Client: The target is small ribosomal subunit protein bS20 from the Patescibacteria group: MPIKPAAFKALRQTKKRTARNTKIRSDLEALVRRVRKTAGSDAAKAADWFRQTVKAIDRAVQRGVLKKNTAARTKSRLAKLIKSAAKR

The starting antibody Fv, numbered sequentially along each chain, is: VH: QVQLVQSGAEVKKPGASVKVSCKASGYTFTNYYMNWVRQAPRQGLEWMGMIRPGDGTTRYAQKFKDRVTMTRDTSTSTVYMELSSLRSEDTAVYYCARSEDDDDTDDGMDYWGQGTLVTVSS VL: DIVMTQTPLSLSVTPGQPASISCRSSESLLAPLNFIDLYWYLHKPGQPPQLLIPLAENRASGVPDRFSGSGSGTDFTLKISRVEAEDVGVYYCMQAKQLPATFGGGTKVEIK

Predicted complex (target, then binder):
């Protein structure tokens, strides 16, 4: 049986999307870690990392990489972390 | 200035019911879950369930599902927990505690009421 | 239900000395984006429980720097670098990854 060109293209596109999504998640994890590490030592830096992280989270939701509820929970947790560190 | 104020201590006989109130102030009542946690003498903390005051949705621990009812009155920002068919092992301090309403999970309890002692004795 | 196991059951500590409390969960508490749904509470005599450390390591507002939390997956530790008289009480870990929320059995901290 001849190989269908459409099936081969679909497989190649799936592998490309999987690699992209893995990178987006990895980059998000790095941004989240940066906020957590700087929150207790450099409030201005932590706030800047937080703003960047919120943008990345919103883009990830738009791209379907991150669920809306997970995004909301993450933003809330990071905001609370920064708020509590600033009060210390 | 978040504050959770609970009703006073109660003494009940086995088989009776008790209804404990928890009045919230200093925050938007409908934005947070209200949890109930109890502690029996010489024992640890035990989660009983929670209510979402915005719509009245409840989730109960399986142990209490058949005996507990949680309700709320949004006009007075008050949550109620009623425990029926009381037994001596229900003697405990009962706490209300709020947590963020994160649709998926409970996010830890940041503010607690002062506690209500319920004593069940014959 | 996720079972939370604390050790030791009690600690008697000389003022100014460190204390360490261990908590283990029967399942991983890892949540998306590497958050950990583990919470530490302190129940002081005559007071309601208070939240000390949400999310395994994030000190709550007003909690002194001598308190620190750490751990991953299923093994967690609360450390008090120098125990003071005001730290007396029972410490609980709690998981919030799935309902029902469950607490460890508690660790009573006393001053010698």

Consultant: All structures and binding outcomes here are computed estimates, untested by experiment.

Client: In the first trial, does heavy-chain D104→V + light-chain F35→T tend to improve or spoil binding?

Consultant: It is predicted to spoil it badly. Heavy-chain D104 hydrogen-bonds to target N69, while light-chain F35 rests against target V32, T74, R77 and L78. Valine cannot make that side-chain bond, and threonine is much smaller than the ring. The variant has no reliable modelled placement, and either swap could be responsible.

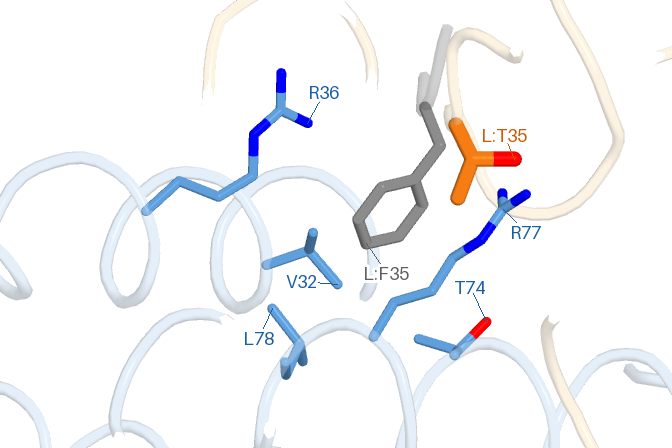
Light-chain F35→T is overlaid on the earlier pose, with the old side chain gray, the new orange, and target V32, R36, T74, R77 and L78 blue. Each close-up shows one of several predicted models, with close polar atoms joined by dashes; the description keeps to bonds found in a majority of the models.

Client: Pick the word for binding with light-chain D37→G: stronger or weaker?

Consultant: Weaker, by prediction. The aspartate forms salt bridges with target R73 and R77. The variant's pose is uncertain, but glycine presumably leaves both arginines short of an acidic partner.

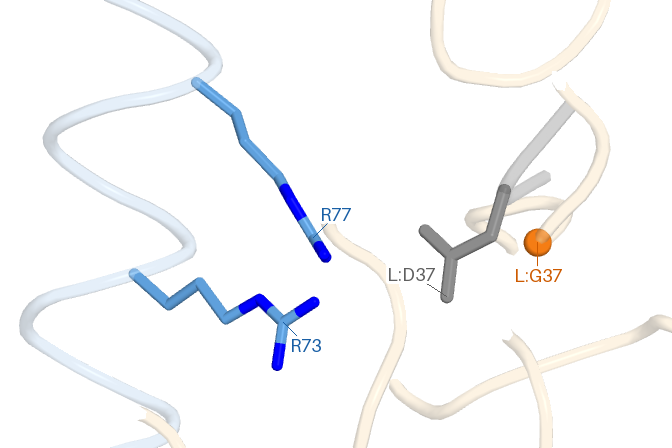
Light-chain D37→G is shown with target R73 and R77.

Client: Would the antibody bind better or worse after light-chain F35→W?

Consultant: Better, in the model. Tryptophan keeps the contacts with target V32, T74, R77 and L78, reaches R36 and hydrogen-bonds to T74. Its larger ring and NH donor seem to suit this helical patch. Light-chain L33 also gains target L66, although the heavy-chain D107 bridge to target K80 and the light-chain R59 backbone bond to target R88 disappear. This becomes the parent sequence, on which further swaps are made.

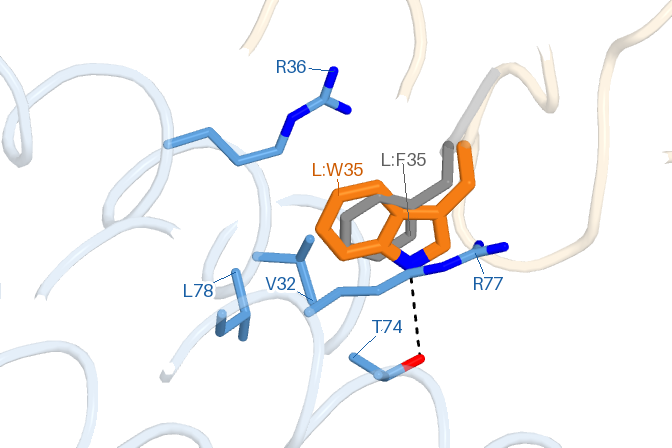
Light-chain F35→W is shown with target V32, R36, T74, R77 and L78.

Client: If it carried light-chain L33→H + W35→H, would binding get stronger?

Consultant: No, it is expected to weaken sharply. Light-chain L33 lies against target L28, L66 and T74, beside the tryptophan's patch. Two polar histidines probably suit this largely greasy surface poorly, but no dependable pose emerges and their effects cannot be separated.

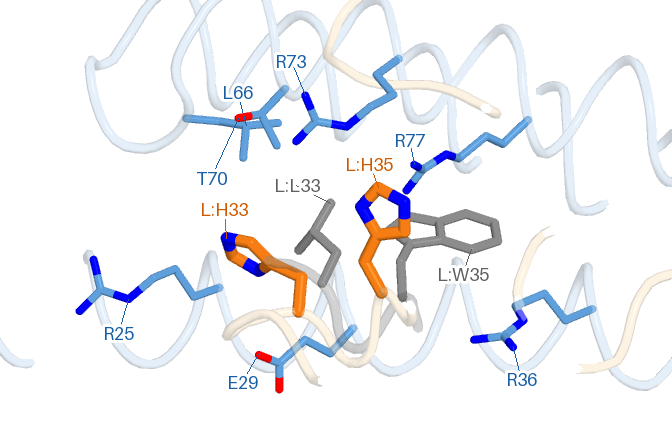
Light-chain L33→H + W35→H is overlaid on the earlier pose, near target residues including R36, L66 and R77.

Client: Does light-chain W35→F + E57→D leave binding unchanged?

Consultant: No, predicted binding goes down. Phenylalanine retains target V32, R77 and L78 but gives up R36 and T74, and the shorter aspartate loses glutamate's salt bridge to target R36. Heavy-chain D107 regains target K80, apparently without making up the difference.

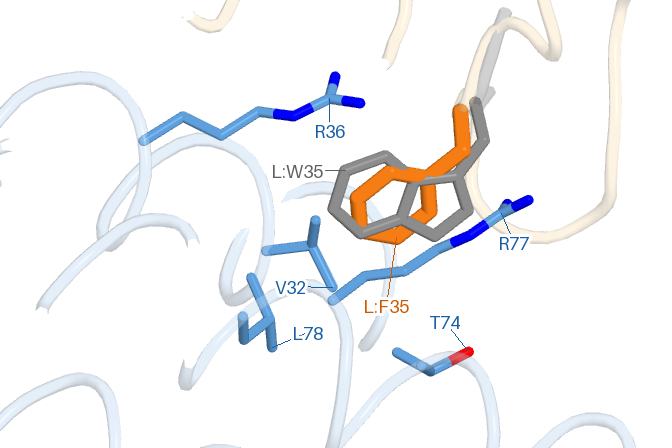
Light-chain W35→F is shown with target V32, R36, T74, R77 and L78.

Client: Could you tell me whether light-chain Y39→E tends to improve or spoil binding?

Consultant: It tends to spoil it, in the model. Tyrosine only grazes target R77, and glutamate finds no lasting partner. The cost may be indirect: although two contacts return elsewhere, hydrogen bonds vanish from heavy-chain E100 to target S76, and from light-chain W35 and S61 to target T74 and S84.

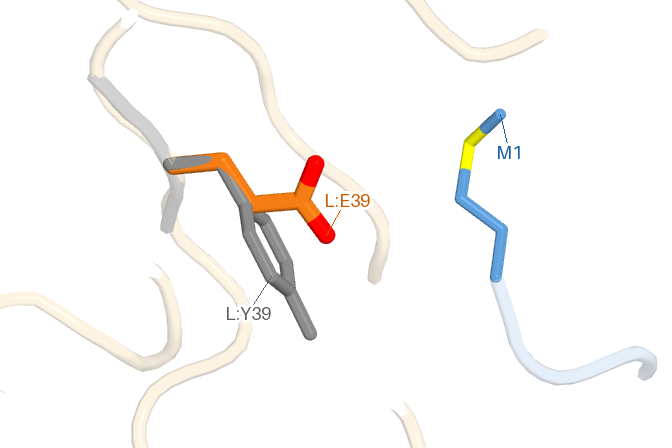
Light-chain Y39→E is shown with target M1, the old binder overlaid on the new pose.

Client: Is binding stronger or weaker in the light-chain P32→T trial?

Consultant: Weaker, as computed. Proline skims target T70 and R73. Threonine settles against T70, but light-chain L33 loses target L66, and the hydrogen bonds to target T74 and S84 go. Proline's rigidity may hold the loop in a useful shape.

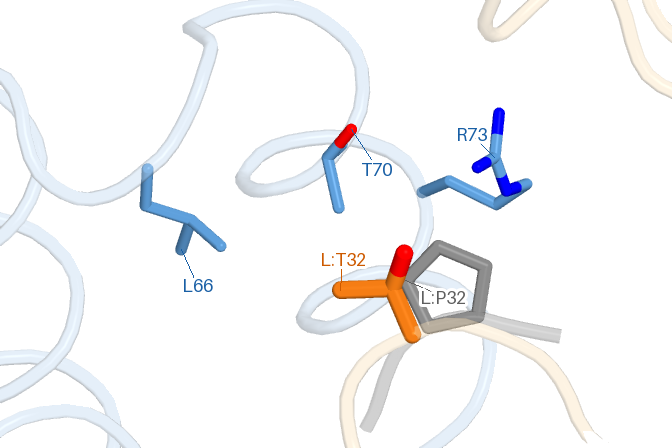
Light-chain P32→T is shown with target L66, T70 and R73.

Client: Would it bind better or worse after light-chain W35→M?

Consultant: Much worse, the prediction says, and with no trustworthy pose. Methionine is hydrophobic, but it lacks the broad ring and the donor for target T74, which suggests that greasiness alone is insufficient here.

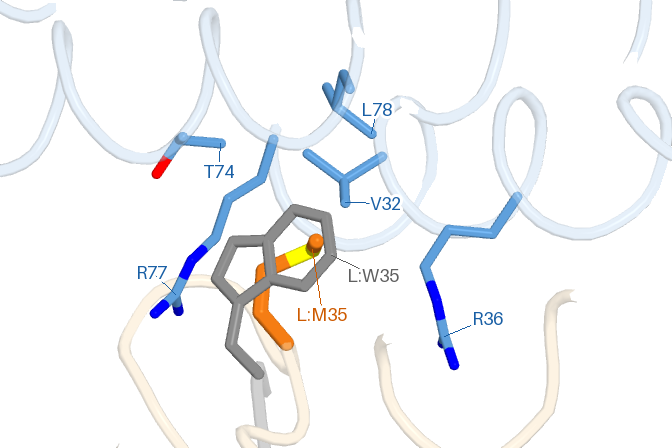
Light-chain W35→M is shown with target V32, R36, T74, R77 and L78.

Client: With light-chain E57→D alone, would binding get stronger?

Consultant: No, it is expected to stay about the same. With tryptophan present, either acid bridges to target R36, though light-chain S61 loses its backbone bond to target S84. This points to the tryptophan's removal as the likelier problem in the earlier pair. The parent sequence keeps glutamate.

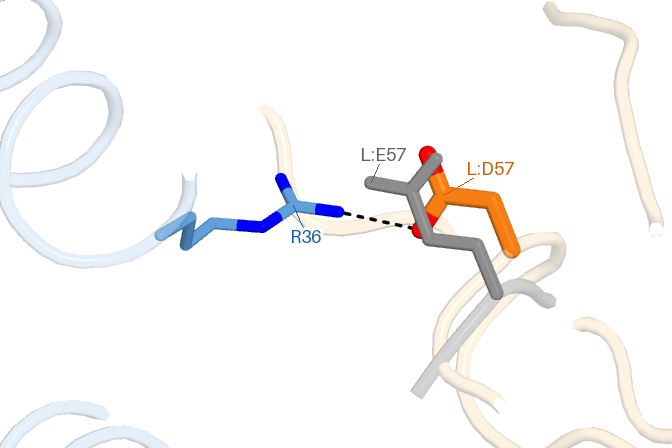
Light-chain E57→D is shown with target R36.

Client: Does heavy-chain D107→K + light-chain L55→N leave binding unchanged?

Consultant: No, modelled binding falls steeply. Both original residues engage target R77, aspartate through charge and leucine through packing. Lysine may repel the arginine, and asparagine offers less nonpolar surface. The variant cannot be placed with confidence, and neither swap can be singled out.

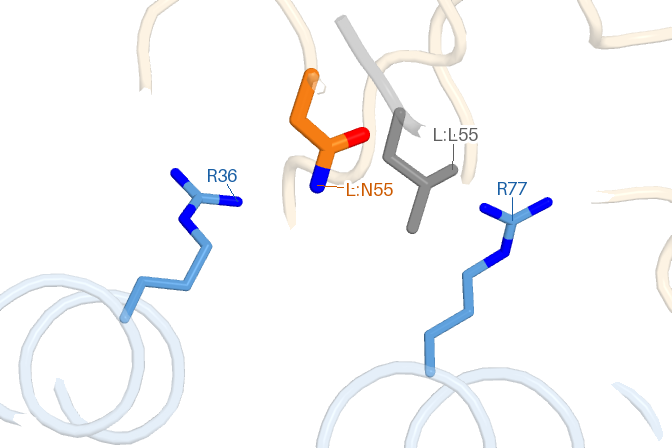
Light-chain L55→N is shown with target R36 and R77.

Client: Does heavy-chain D103→H tend to improve or spoil binding?

Consultant: It is predicted to improve it. Aspartate hardly reaches target N69, whereas histidine lies against it, perhaps because a ring offers more surface. Heavy-chain D104 gains a hydrogen bond to the same asparagine, and the light-chain backbone trades its bond to target S84 for one to R88. The swap joins the parent sequence.

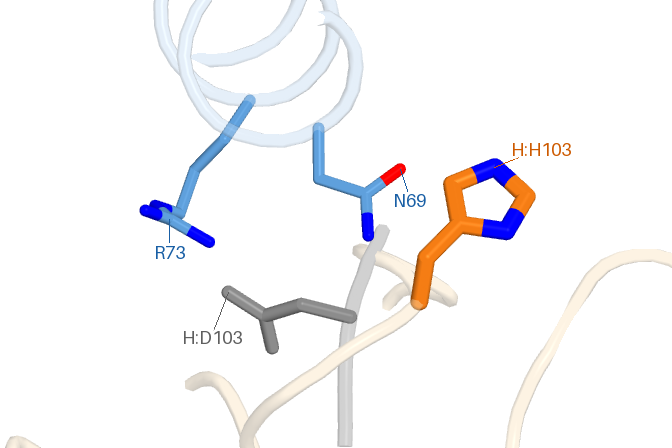
Heavy-chain D103→H is shown with target N69 and R73.

Client: Which word fits binding with light-chain D37→W: stronger or weaker?

Consultant: Far weaker, by prediction. The swap removes the acid paired with target R77 and adds bulk that may crowd the site, though the pose is unresolved. Since glycine also loses here, the charge probably matters.

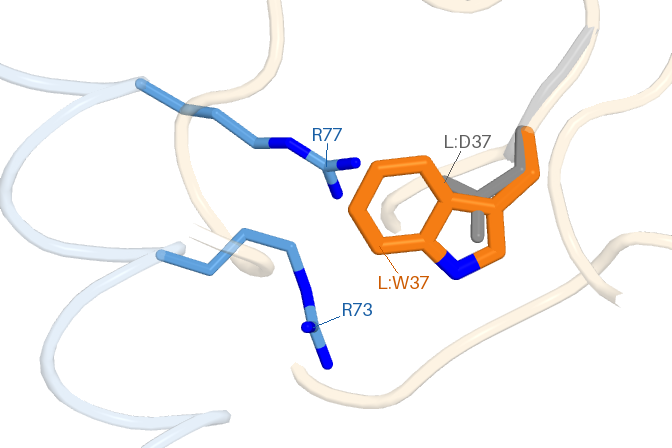
Light-chain D37→W is overlaid on the earlier pose, beside target R73 and R77.

Client: Would it bind better or worse after heavy-chain D102→S + light-chain N58→I?

Consultant: Better, as modelled. Serine stays against target R73, replacing a salt bridge with a backbone hydrogen bond. Isoleucine makes a hydrophobic contact with target L81, which asparagine only brushes. Hydrogen bonds to target N69 and R88 drop out. The trial does not show which swap helps, and both enter the parent sequence.

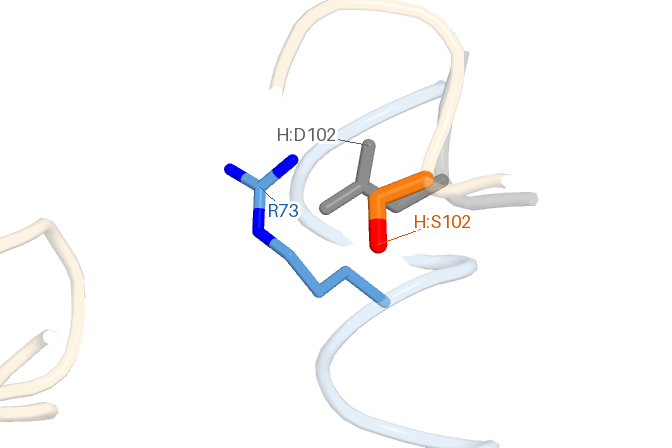
Heavy-chain D102→S is shown with target R73.

Client: If this parent sequence carried light-chain W35→F, would binding get stronger?

Consultant: No, it is predicted to weaken greatly. Phenylalanine holds only target R77 and L78, losing V32, R36 and T74. Neighbouring light-chain L33 and N34 lose target L66 and E29, and heavy-chain S102 loses its bond to target R73. Tryptophan thus seems to help seat the surrounding loop.

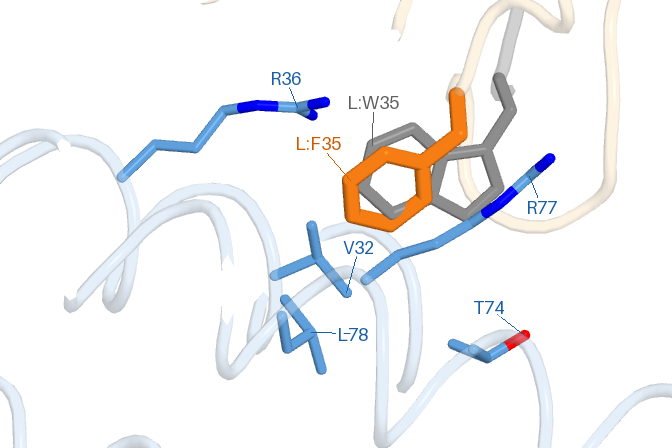
Light-chain W35→F is shown with target V32, R36, T74, R77 and L78.

Client: Does heavy-chain D106→I + light-chain S61→D leave binding unchanged?

Consultant: No, computed binding goes up. Light-chain S61 has no stable partner in the parent sequence, whereas aspartate hydrogen-bonds to target S84 and forms a salt bridge with K87. Heavy-chain position 106 makes no lasting target contact either way. The new bonds are a plausible explanation, but an indirect effect of isoleucine remains possible. Both swaps are kept.

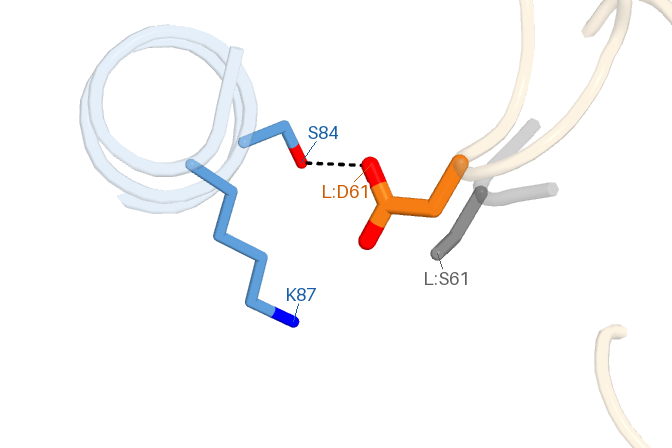
Light-chain S61→D is shown with target S84 and K87.

Client: Which design ranks highest overall?

Consultant: The one with heavy-chain D102→S + D103→H + D106→I and light-chain F35→W + N58→I + S61→D, predicted to bind far better than the start: VH: QVQLVQSGAEVKKPGASVKVSCKASGYTFTNYYMNWVRQAPRQGLEWMGMIRPGDGTTRYAQKFKDRVTMTRDTSTSTVYMELSSLRSEDTAVYYCARSEDSHDTIDGMDYWGQGTLVTVSS VL: DIVMTQTPLSLSVTPGQPASISCRSSESLLAPLNWIDLYWYLHKPGQPPQLLIPLAEIRADGVPDRFSGSGSGTDFTLKISRVEAEDVGVYYCMQAKQLPATFGGGTKVEIK

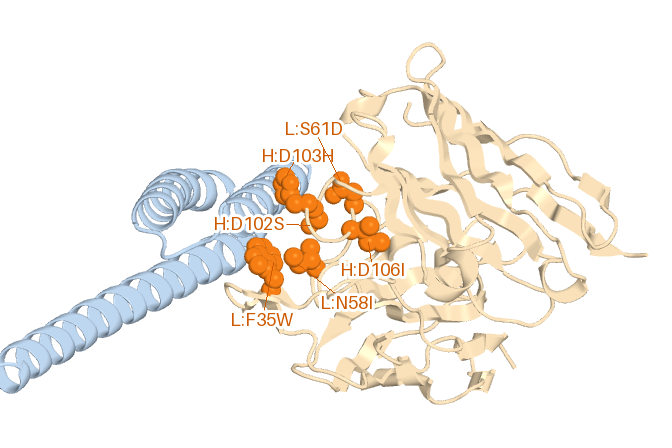
The final complex shows the target in pale blue and the binder in pale orange, with side chains that differ from the start as orange spheres.

Client: What does this target want from a binder?

Consultant: The predictions favor a hydrophobic anchor surrounded by well-placed acids. The anchor is light-chain W35, spread across the target's helices and bonded to its T74, with light-chain P32 and L33 alongside. Light-chain L55 and I58 cover target R77 and L81, while heavy-chain H103 rests on target N69 and A72.

Among the acids, light-chain D37 and heavy-chain D107 meet target R77, and heavy-chain E100 and D110 meet target K80. Light-chain D61 reaches target K87, and either acid at light-chain 57 serves target R36.

The predictions disfavor shrinking the tryptophan, replacing the proline with threonine, or removing light-chain D37. Paired swaps that make the contact leucines polar, one also reversing the charge of heavy-chain D107, fare poorly too. Negative charge seems useful only where it has a partner: glutamate at light-chain 39 does worse, and the best design sheds three heavy-chain aspartates despite the target's many positive charges.